Reshaping an antibody against a rhodanese-related sulfurtransferase

The target was a rhodanese-related sulfurtransferase from Actinomycetes, possibly one domain of it: MSYAGDLAPATAWDHIAAGAVLVDVRTEGEWTHIGVPDTSALNTEPVFIQWNLANGSNNPQFLAELLQAVPTEKSLVVLCRSGARSIAAATAATAAGYTAYNVLEGFEGEPDRYGDRVVNGWKNRKLPWR

The starting binder was an antibody Fv: VH: QVQLVQSGAEVKKPGASVKVSCKGSGYDFKRSAIHWVRQAPGQRLEWIGEIIPIIGKPKYNQKFKGRVTLTVDISASTAYMELSSLRSEDTAVYYCARQTEEIILDIWGQGTLVTVSS VL: DVVMTQSPLSLPVTPGEPASISCRSSQSLLDNYGKNELNWYLQKPGQSPQLLIYGASNRFSGVPDRFSGSGSGTDFTLKISRVEAEDVGVYYCMQSYGYPLTFGQGTKVEIK

Predicted complex (target, then binder):
């Protein structure tokens, strides 16, 4: 497997409660303008490392930042907007020796046919966020 | 109505530290990054770093390696820049400026003069 | 770091005349979304910088239409169609494509 697997948002929460580290790989614009997951009820904080930079290019420092922030012994739960970047990031983390899961549906969920993100994802599943 | 209001001028000796505050009003403070920029007399503007209030994560210009610390207090709608181990070349006007989703550095504070002299 | 180079560095003008300021970057500022990450600021004497143009050509709210920006990639221009006395100050270009954010040297516009 190119990464450890997919987790629904509620299952991802259970992994975090058991000691996995939530890694949010969205852009800083997404963190600031959309909001971020809130894991304070589990006495832990997400790690925030952009997979892509604001200009759209891949972050060449992604793995270096990850290795500095999280020991390789920790399981990762990787989150992006709707799933695609978090699969790429989980794959890269797996190649570096982590056990890394992708959060299905991401933070905002998939767009519907009108472009609205109101069906699924961390936020729409009512998991804590701020 | 959007404003960034900075703390007043400071006079410091070499080796000291300074902490400049930047209070935002008229917008959702936690939803906009705050940048810090300085201008030494007669020099171009120089970017110091940014902080994202909602996660408290700073990003720094490597030039300032370990001397600058950016923090926020969301409840006070205030960002802080602390610069340590001051040198005479740190004499400058220090500005905060905000970033919106579309526009970087759209609104600037009035500036804070920091004078470092023996 | 992306190096921003302005020309001219000093631009004396007669009121009512046009002015043109060039800004060149050491690498393309065109991002993967088709936006040029180039911004123009005016710093009037004794004041903080104020935004004029963002995204190379978009006029910021409240900026008079005598200011216009153009260019793409590595070459950008700010034009003032008719300079007024209130337009004196130092004009800076700034790239927001990558970190650290970097400014040009400035172009001082003054009445001759």
């Amino acid at each position: 497997m190119s990464y450890a697997g997919d987790l629904a948002p509620a299952t991802a929460w259970d992994h975090i409660a058991a000691g996995a580290v939530l890694v949010d790989v969205r852009t800083e614009g997404e963190w600031t303008h959309i909001g971020v997951p809130d894991t304070s009820a589990l006495n832990t904080e997400p790690v925030f490392i952009q997979w892509n930079l604001a200009n759209g290019s891949n972050n060449p420092q992604f793995l270096a930042e990850l290795l500095q922030a999280v020991p390789t012994e920790k399981s990762l739960v990787v989150l992006c907007r709707s799933g695609a970047r978090s699969i790429a990031a989980a794959t890269a983390a797996t190649a570096a020796g982590y056990t890394a899961y992708n959060v299905l549906e991401g933070f905002e969920g998939e767009p519907d046919r009108y472009g609205d993100r109101v069906v699924n994802g961390w936020k729409n599943r009512k998991l804590p966020w701020r | 109505q959007v404003q960034l209001v900075q703390s007043g001028a400071e006079v410091k000796k070499p080796g000291a530290s300074v902490k400049v505050s930047c209070k935002g009003s008229g917008y959702d403070f936690k939803r906009s990054a705050i940048h810090w920029v300085r201008q030494a007399p007669g020099q171009r503007l120089e970017w110091i770093g940014e902080i994202i209030p909602i996660i408290g994560k700073p990003k720094y210009n490597q030039k300032f390696k370990g001397r600058v610390t950016l923090t926020v207090d969301i409840s006070a709608s205030t960002a802080y820049m602390e610069l340590s181990s001051l040198r005479s070349e740190d004499t400058a006007v220090y500005y905060c400026a905000r970033q919106t989703e579309e526009i970087i550095l759209d609104i600037w504070g009035q500036g804070t003069l920091v004078t470092v002299s023996s | 770091d992306v190096v921003m180079t302005q020309s001219p560095l000093s631009l004396p003008v007669t009121p009512g005349e046009p002015a043109s300021i060039s800004c060149r970057s050491s690498q393309s500022l065109l991002d993967n979304y088709g936006k040029n990450e180039l911004n123009w600021y005016l710093q009037k004497p004794g004041q903080s910088p104020q935004l004029l143009i963002y995204g190379a050509s978009n006029r910021f709210s409240g900026v008079p239409d005598r200011f216009s920006g153009s260019g793409s990639g590595t070459d950008f221009t700010l034009k003032i169609s008719r300079v007024e006395a209130e337009d004196v100050g130092v004009y800076y270009c700034m790239q927001s494509y990558g970190y650290p954010l970097t400014f040009g040297q400035g172009t001082k516009v003054e009445i001759k």

HC and LC mark the antibody's heavy and light chains, each numbered sequentially, and residues without a chain label belong to the target. All structures and binding effects were computed, not measured.

In the starting model, HC I52, HC I54 and HC I55 of CDR-H2 covered a largely hydrophobic patch around target residues W31, V36 and F48. CDR-H1 and CDR-H3 reached H33, while the acidic E28 paired with HC K59 and hydrogen-bonded to LC Y99. CDR-L1 and CDR-L3 held the target loop carrying N55 and G56.

1. The first candidate combined LC E37Q and LC G98E, and it ranked better than the start. LC position 37 had no lasting target contact before or after, and the new LC E98 only grazed N55, so the contacts did not explain the gain. Both swaps were carried forward.

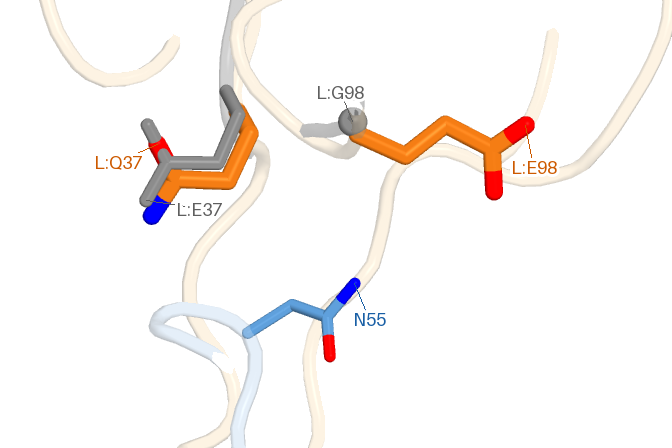
LC G98E and LC E37Q are shown with target N55, with old side chains in gray, new ones in orange and target residues in blue. The close-ups each come from a single predicted structure, whose polar contacts are dashed; the description keeps to bonds found in a majority of the models.

2. HC I52V left predicted binding about the same. The isoleucine had rested against E28 and W31, and the shorter valine lay against E28 and T32, apparently an even trade. The swap was not kept.

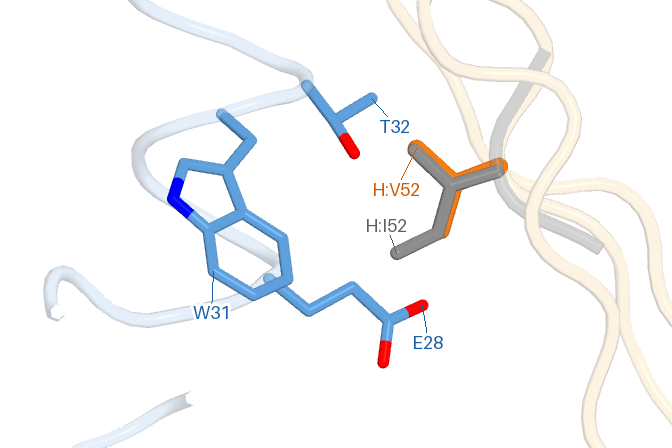
HC I52V is shown with target E28, W31 and T32.

3. Pairing HC S32T with HC I52V gave a predicted loss. The valine again traded W31 for T32, and HC position 32 lost its faint contact with the target's T32. HC R31 gained packing there, but HC I55 left V36, and the hydrogen bonds from HC K57 to the F48 backbone and from LC Y99 to E28 disappeared. Neither swap was retained.

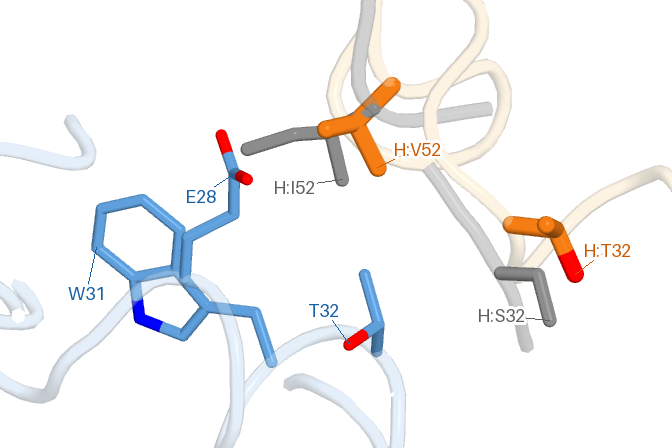
HC I52V and HC S32T appear with target E28, W31 and T32.

4. HC S32T alone was disfavored by the calculation and set aside. The light touch on target T32 vanished, HC I52 shifted from W31 to T32, HC I55 lost V36, and HC K57 lost its bond to F48. Threonine's extra methyl group in CDR-H1 may have nudged CDR-H2 out of position.

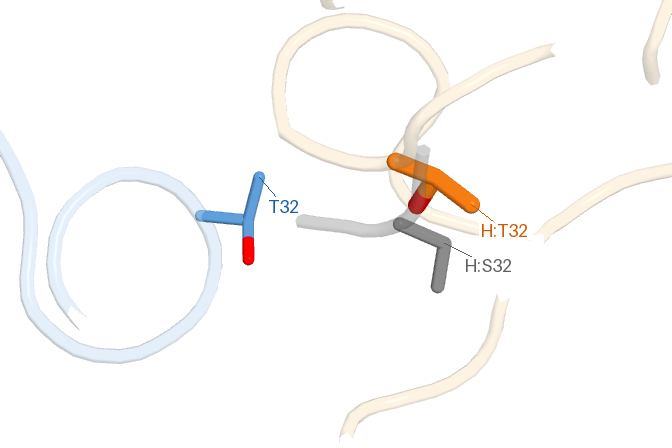
HC S32T is drawn with target T32.

5. HC I55M with LC D31S ranked far worse and was dropped. HC I55 had nestled against W31, V36 and F48, and LC D31 against N55. The candidate could not be placed reliably on the target, and with both regions changed, neither swap could take the blame alone.

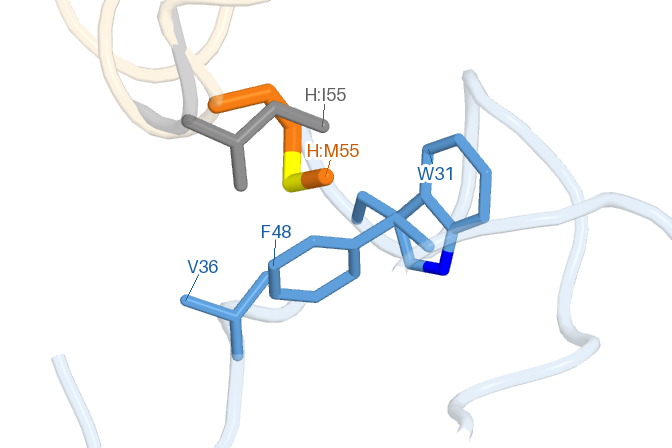
HC I55M is laid onto the earlier design's pose, with target W31, V36 and F48.

6. Together, HC R31F and LC Y33D were predicted to diminish binding sharply. In the best design so far, HC R31 only skimmed the W31 to G35 stretch, W129 and R130, while LC Y33 lay against N55 and G56. Replacing that ring with a small acid may have cost useful packing, but no dependable complex emerged to confirm it. Both swaps were discarded.

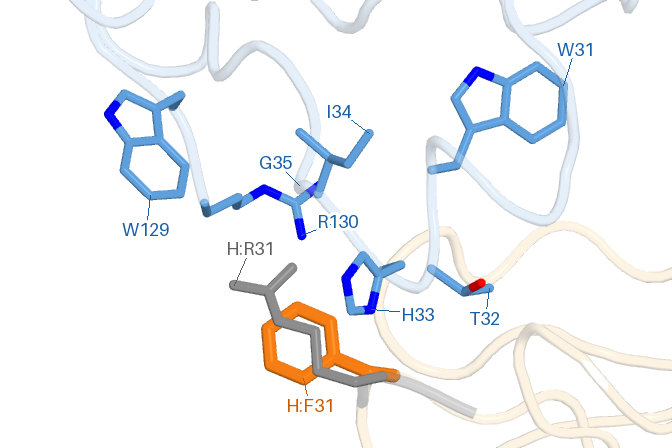
HC R31F is shown with target W31 through G35, W129 and R130.

7. LC Y97P and LC Y99K, both in CDR-L3, brought a large predicted loss and were not kept. LC Y97 had held N55 through packing and a backbone hydrogen bond, and LC Y99 had bonded to E28. Proline restricts the backbone and might have distorted the loop, although the new binding geometry was too uncertain to tell.

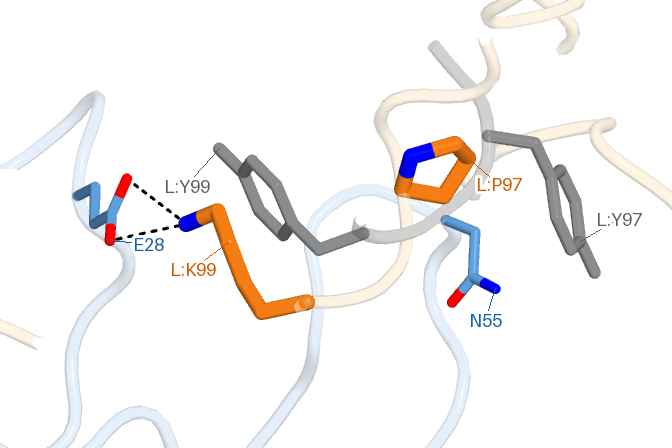
LC Y97P and LC Y99K appear with target E28 and N55.

8. The calculation strongly disfavored HC I54Y with LC N32T. HC I54 had packed against V36 and R130, with a backbone hydrogen bond to the latter, and LC N32 had bonded to the backbones of N55 and G56. Either a bulky ring or a branched threonine could have upset these close fits. The candidate had no trustworthy pose and was dropped.

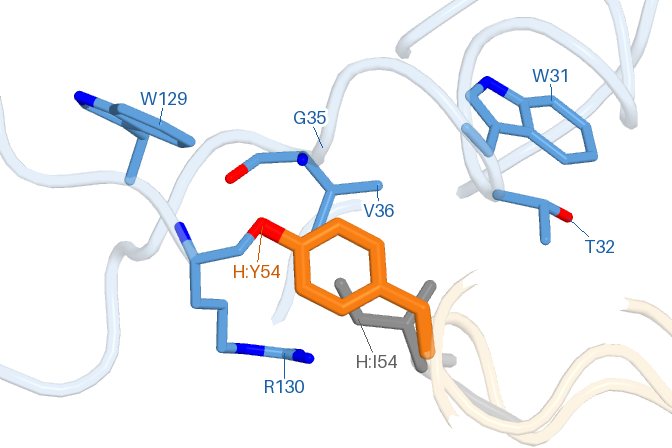
HC I54Y is overlaid on the earlier design's pose, with target residues including V36, W129 and R130.

9. HC I52L plus HC I55L ranked far worse. The isoleucines had flanked W31, with HC I52 also meeting E28 and HC I55 meeting V36 and F48, but the leucine version found no clear binding position. Leucine is similarly hydrophobic and branches differently, which suggested that shape mattered at one or both sites. The isoleucines stayed.

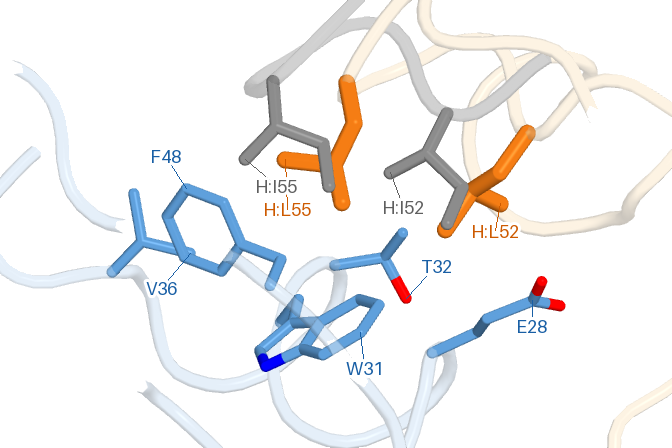
HC I55L and HC I52L are drawn with target E28, W31, T32, V36 and F48.

10. On its own, HC I55W produced a large predicted loss and was rejected. Isoleucine's fit against W31, V36 and F48 gave way to a complex that could not be modelled with confidence. Tryptophan was probably a poor match for the shape of that patch.

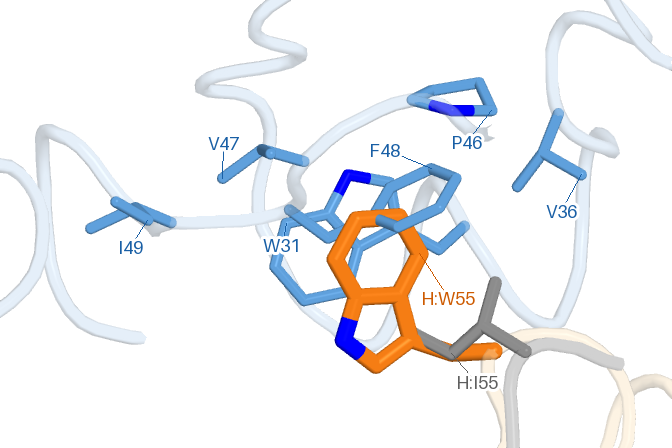
HC I55W is laid onto the earlier design's pose, with target W31, V36 and P46 through I49.

11. HC P53N with HC E101Y was predicted to boost binding greatly. In CDR-H3, the glutamate had only packed against H33, whereas the tyrosine covered G29 and H33 and made a backbone hydrogen bond to H33. HC position 53 had no steady contact either way, and the salt bridge from HC K59 to E28 was lost. Broader aromatic packing was a plausible cause, though removing the proline could also have relaxed CDR-H2. This became the best design so far.

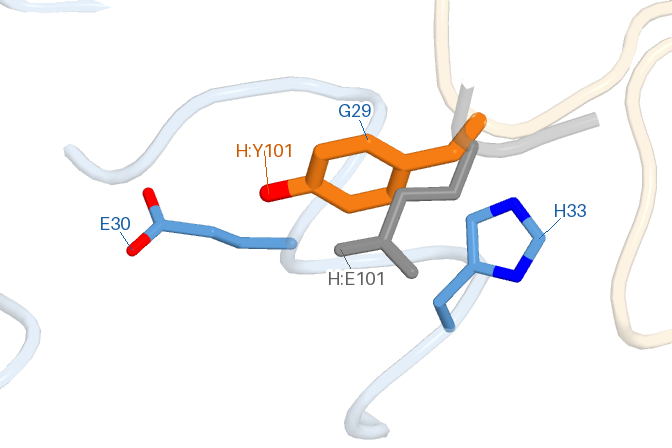
HC E101Y is shown with target G29, E30 and H33.

12. Combining HC I55Y and HC K57D was heavily disfavored by the calculation, and no reliable pose resulted. HC K57 had bonded to the F48 backbone and by now formed a salt bridge with E65, which aspartate would be expected to repel. Tyrosine may also have fitted poorly against W31, V36 and F48. Neither swap was kept.

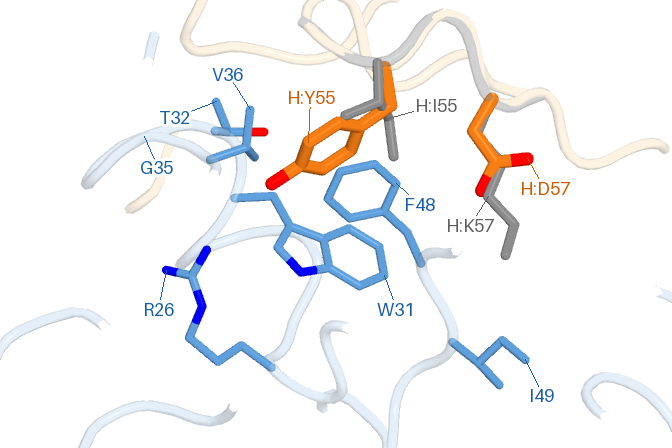
HC I55Y and HC K57D are overlaid on the earlier design's pose, with target residues including R26, W31, V36 and F48.

13. A candidate carrying HC R31H and HC K57R ranked worse. The histidine replaced glancing contacts with a backbone hydrogen bond to H33, and HC K59 regained its salt bridge to E28. The arginine kept the bond to F48 but lost the salt bridge to E65, which perhaps outweighed those additions. The pair was set aside.

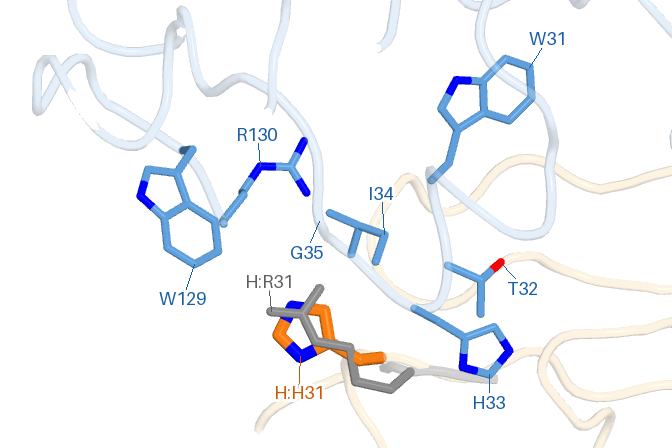
HC R31H appears with target W31 through G35, W129 and R130.

14. HC P58T gave a predicted gain and was carried forward. Neither proline nor threonine made steady contact with the target, but neighboring HC K57 now packed against W31, while HC Y101 lost its backbone hydrogen bond to H33. The benefit seemed indirect, possibly from letting CDR-H2 settle differently.

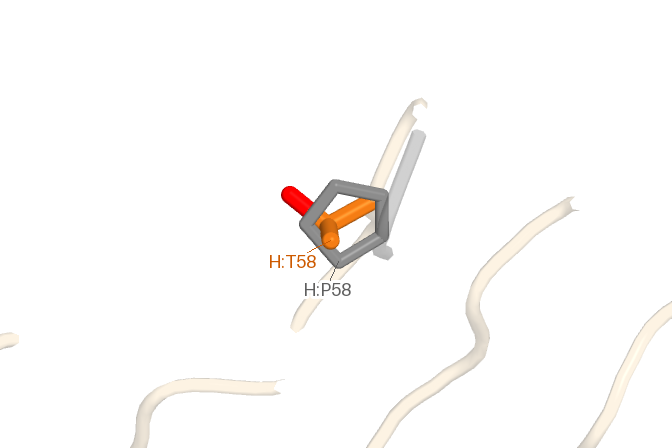
HC P58T is shown with no target residue near enough to draw.

15. HC I54V with LC Y99K ranked about level with the best design so far and was not adopted. The valine kept V36 and the backbone bond to R130 but lost its packing against R130. The lysine turned the hydrogen bond with E28 into a salt bridge, and HC R31 gained packing on H33. These changes may have offset each other, and the tolerance of lysine here made LC Y97P the likelier culprit in candidate 7.

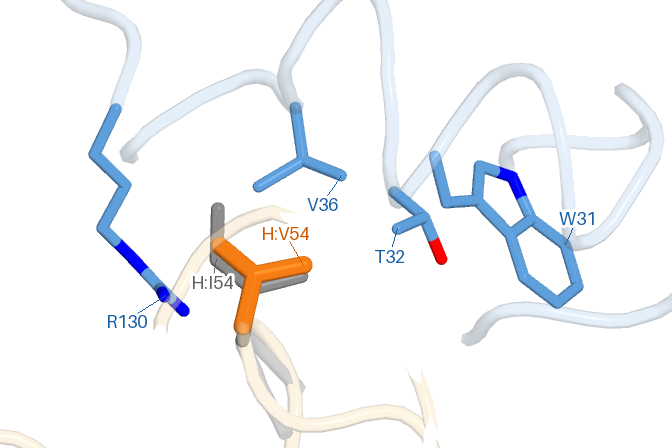
HC I54V is drawn with target W31, T32, V36 and R130.

16. LC D31Y and LC N32S were predicted to diminish binding severely. The tyrosine reached A54 as well as N55, but the serine bonded only to the N55 backbone, giving up asparagine's hold on G56. LC Y33 also came away from N55 and G56, and HC I54 stopped packing against R130. A loosened CDR-L1 was a likely explanation, and both swaps were dropped.

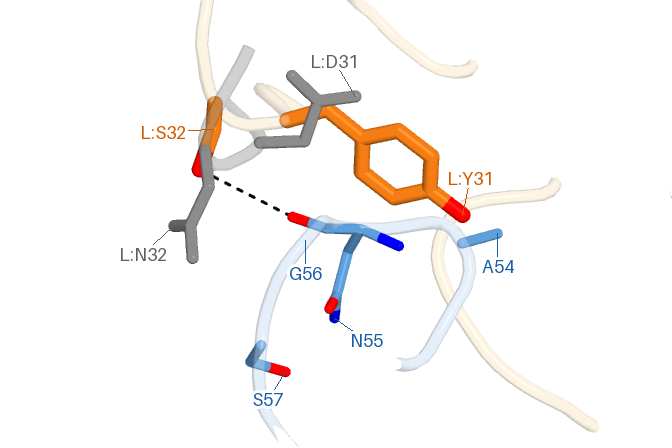
LC N32S and LC D31Y appear with target A54, N55, G56 and S57.

The best design overall was candidate 14, which ranked far better than the start and had a confidently predicted interface. It carried LC E37Q, LC G98E, HC P53N, HC E101Y and HC P58T.

Its sequence was: VH: QVQLVQSGAEVKKPGASVKVSCKGSGYDFKRSAIHWVRQAPGQRLEWIGEIINIIGKTKYNQKFKGRVTLTVDISASTAYMELSSLRSEDTAVYYCARQTYEIILDIWGQGTLVTVSS VL: DVVMTQSPLSLPVTPGEPASISCRSSQSLLDNYGKNQLNWYLQKPGQSPQLLIYGASNRFSGVPDRFSGSGSGTDFTLKISRVEAEDVGVYYCMQSYEYPLTFGQGTKVEIK

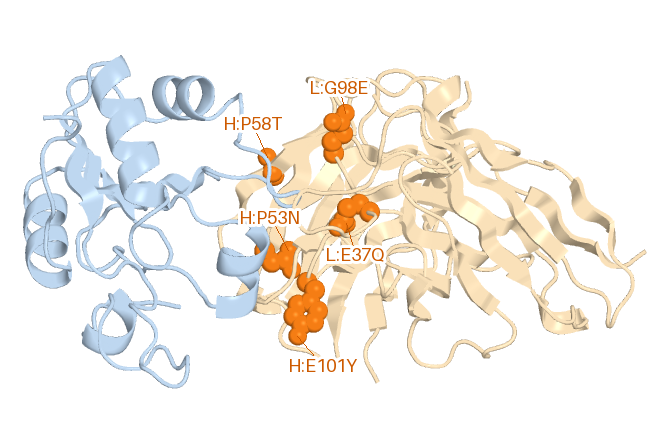
The whole final complex is shown with the target in pale blue, the binder in pale orange and side chains that differ from the start as orange spheres.

For this target, the predictions favored compact, beta-branched hydrophobic side chains at HC positions 52, 54 and 55, facing W31, V36 and F48. Valine was tolerated at HC 52 and, in a paired swap, at HC 54. Every candidate that replaced HC I55 ranked far worse, although only tryptophan was tested alone. Beside this patch, the preferred designs kept lysine at HC 57 to reach W31, the F48 backbone and E65.

At H33, the calculation favored tyrosine at HC 101, introduced together with HC P53N. At the N55 and G56 loop, it favored keeping LC D31, the backbone-binding LC N32, and the aromatic LC Y33 and LC Y97. E28 accepted either a hydrogen-bond donor or, in that paired swap with HC I54V, a positive charge from LC position 99.

The predictions argued against designs with large aromatics at HC 54 or 55, an acid at HC 57, proline at LC 97 or a remodelled CDR-L1 tip, mostly on evidence from paired swaps. Positions with little or no target contact mattered too: threonine was favored over proline at HC 58, but disfavored in place of the smaller serine at HC 32.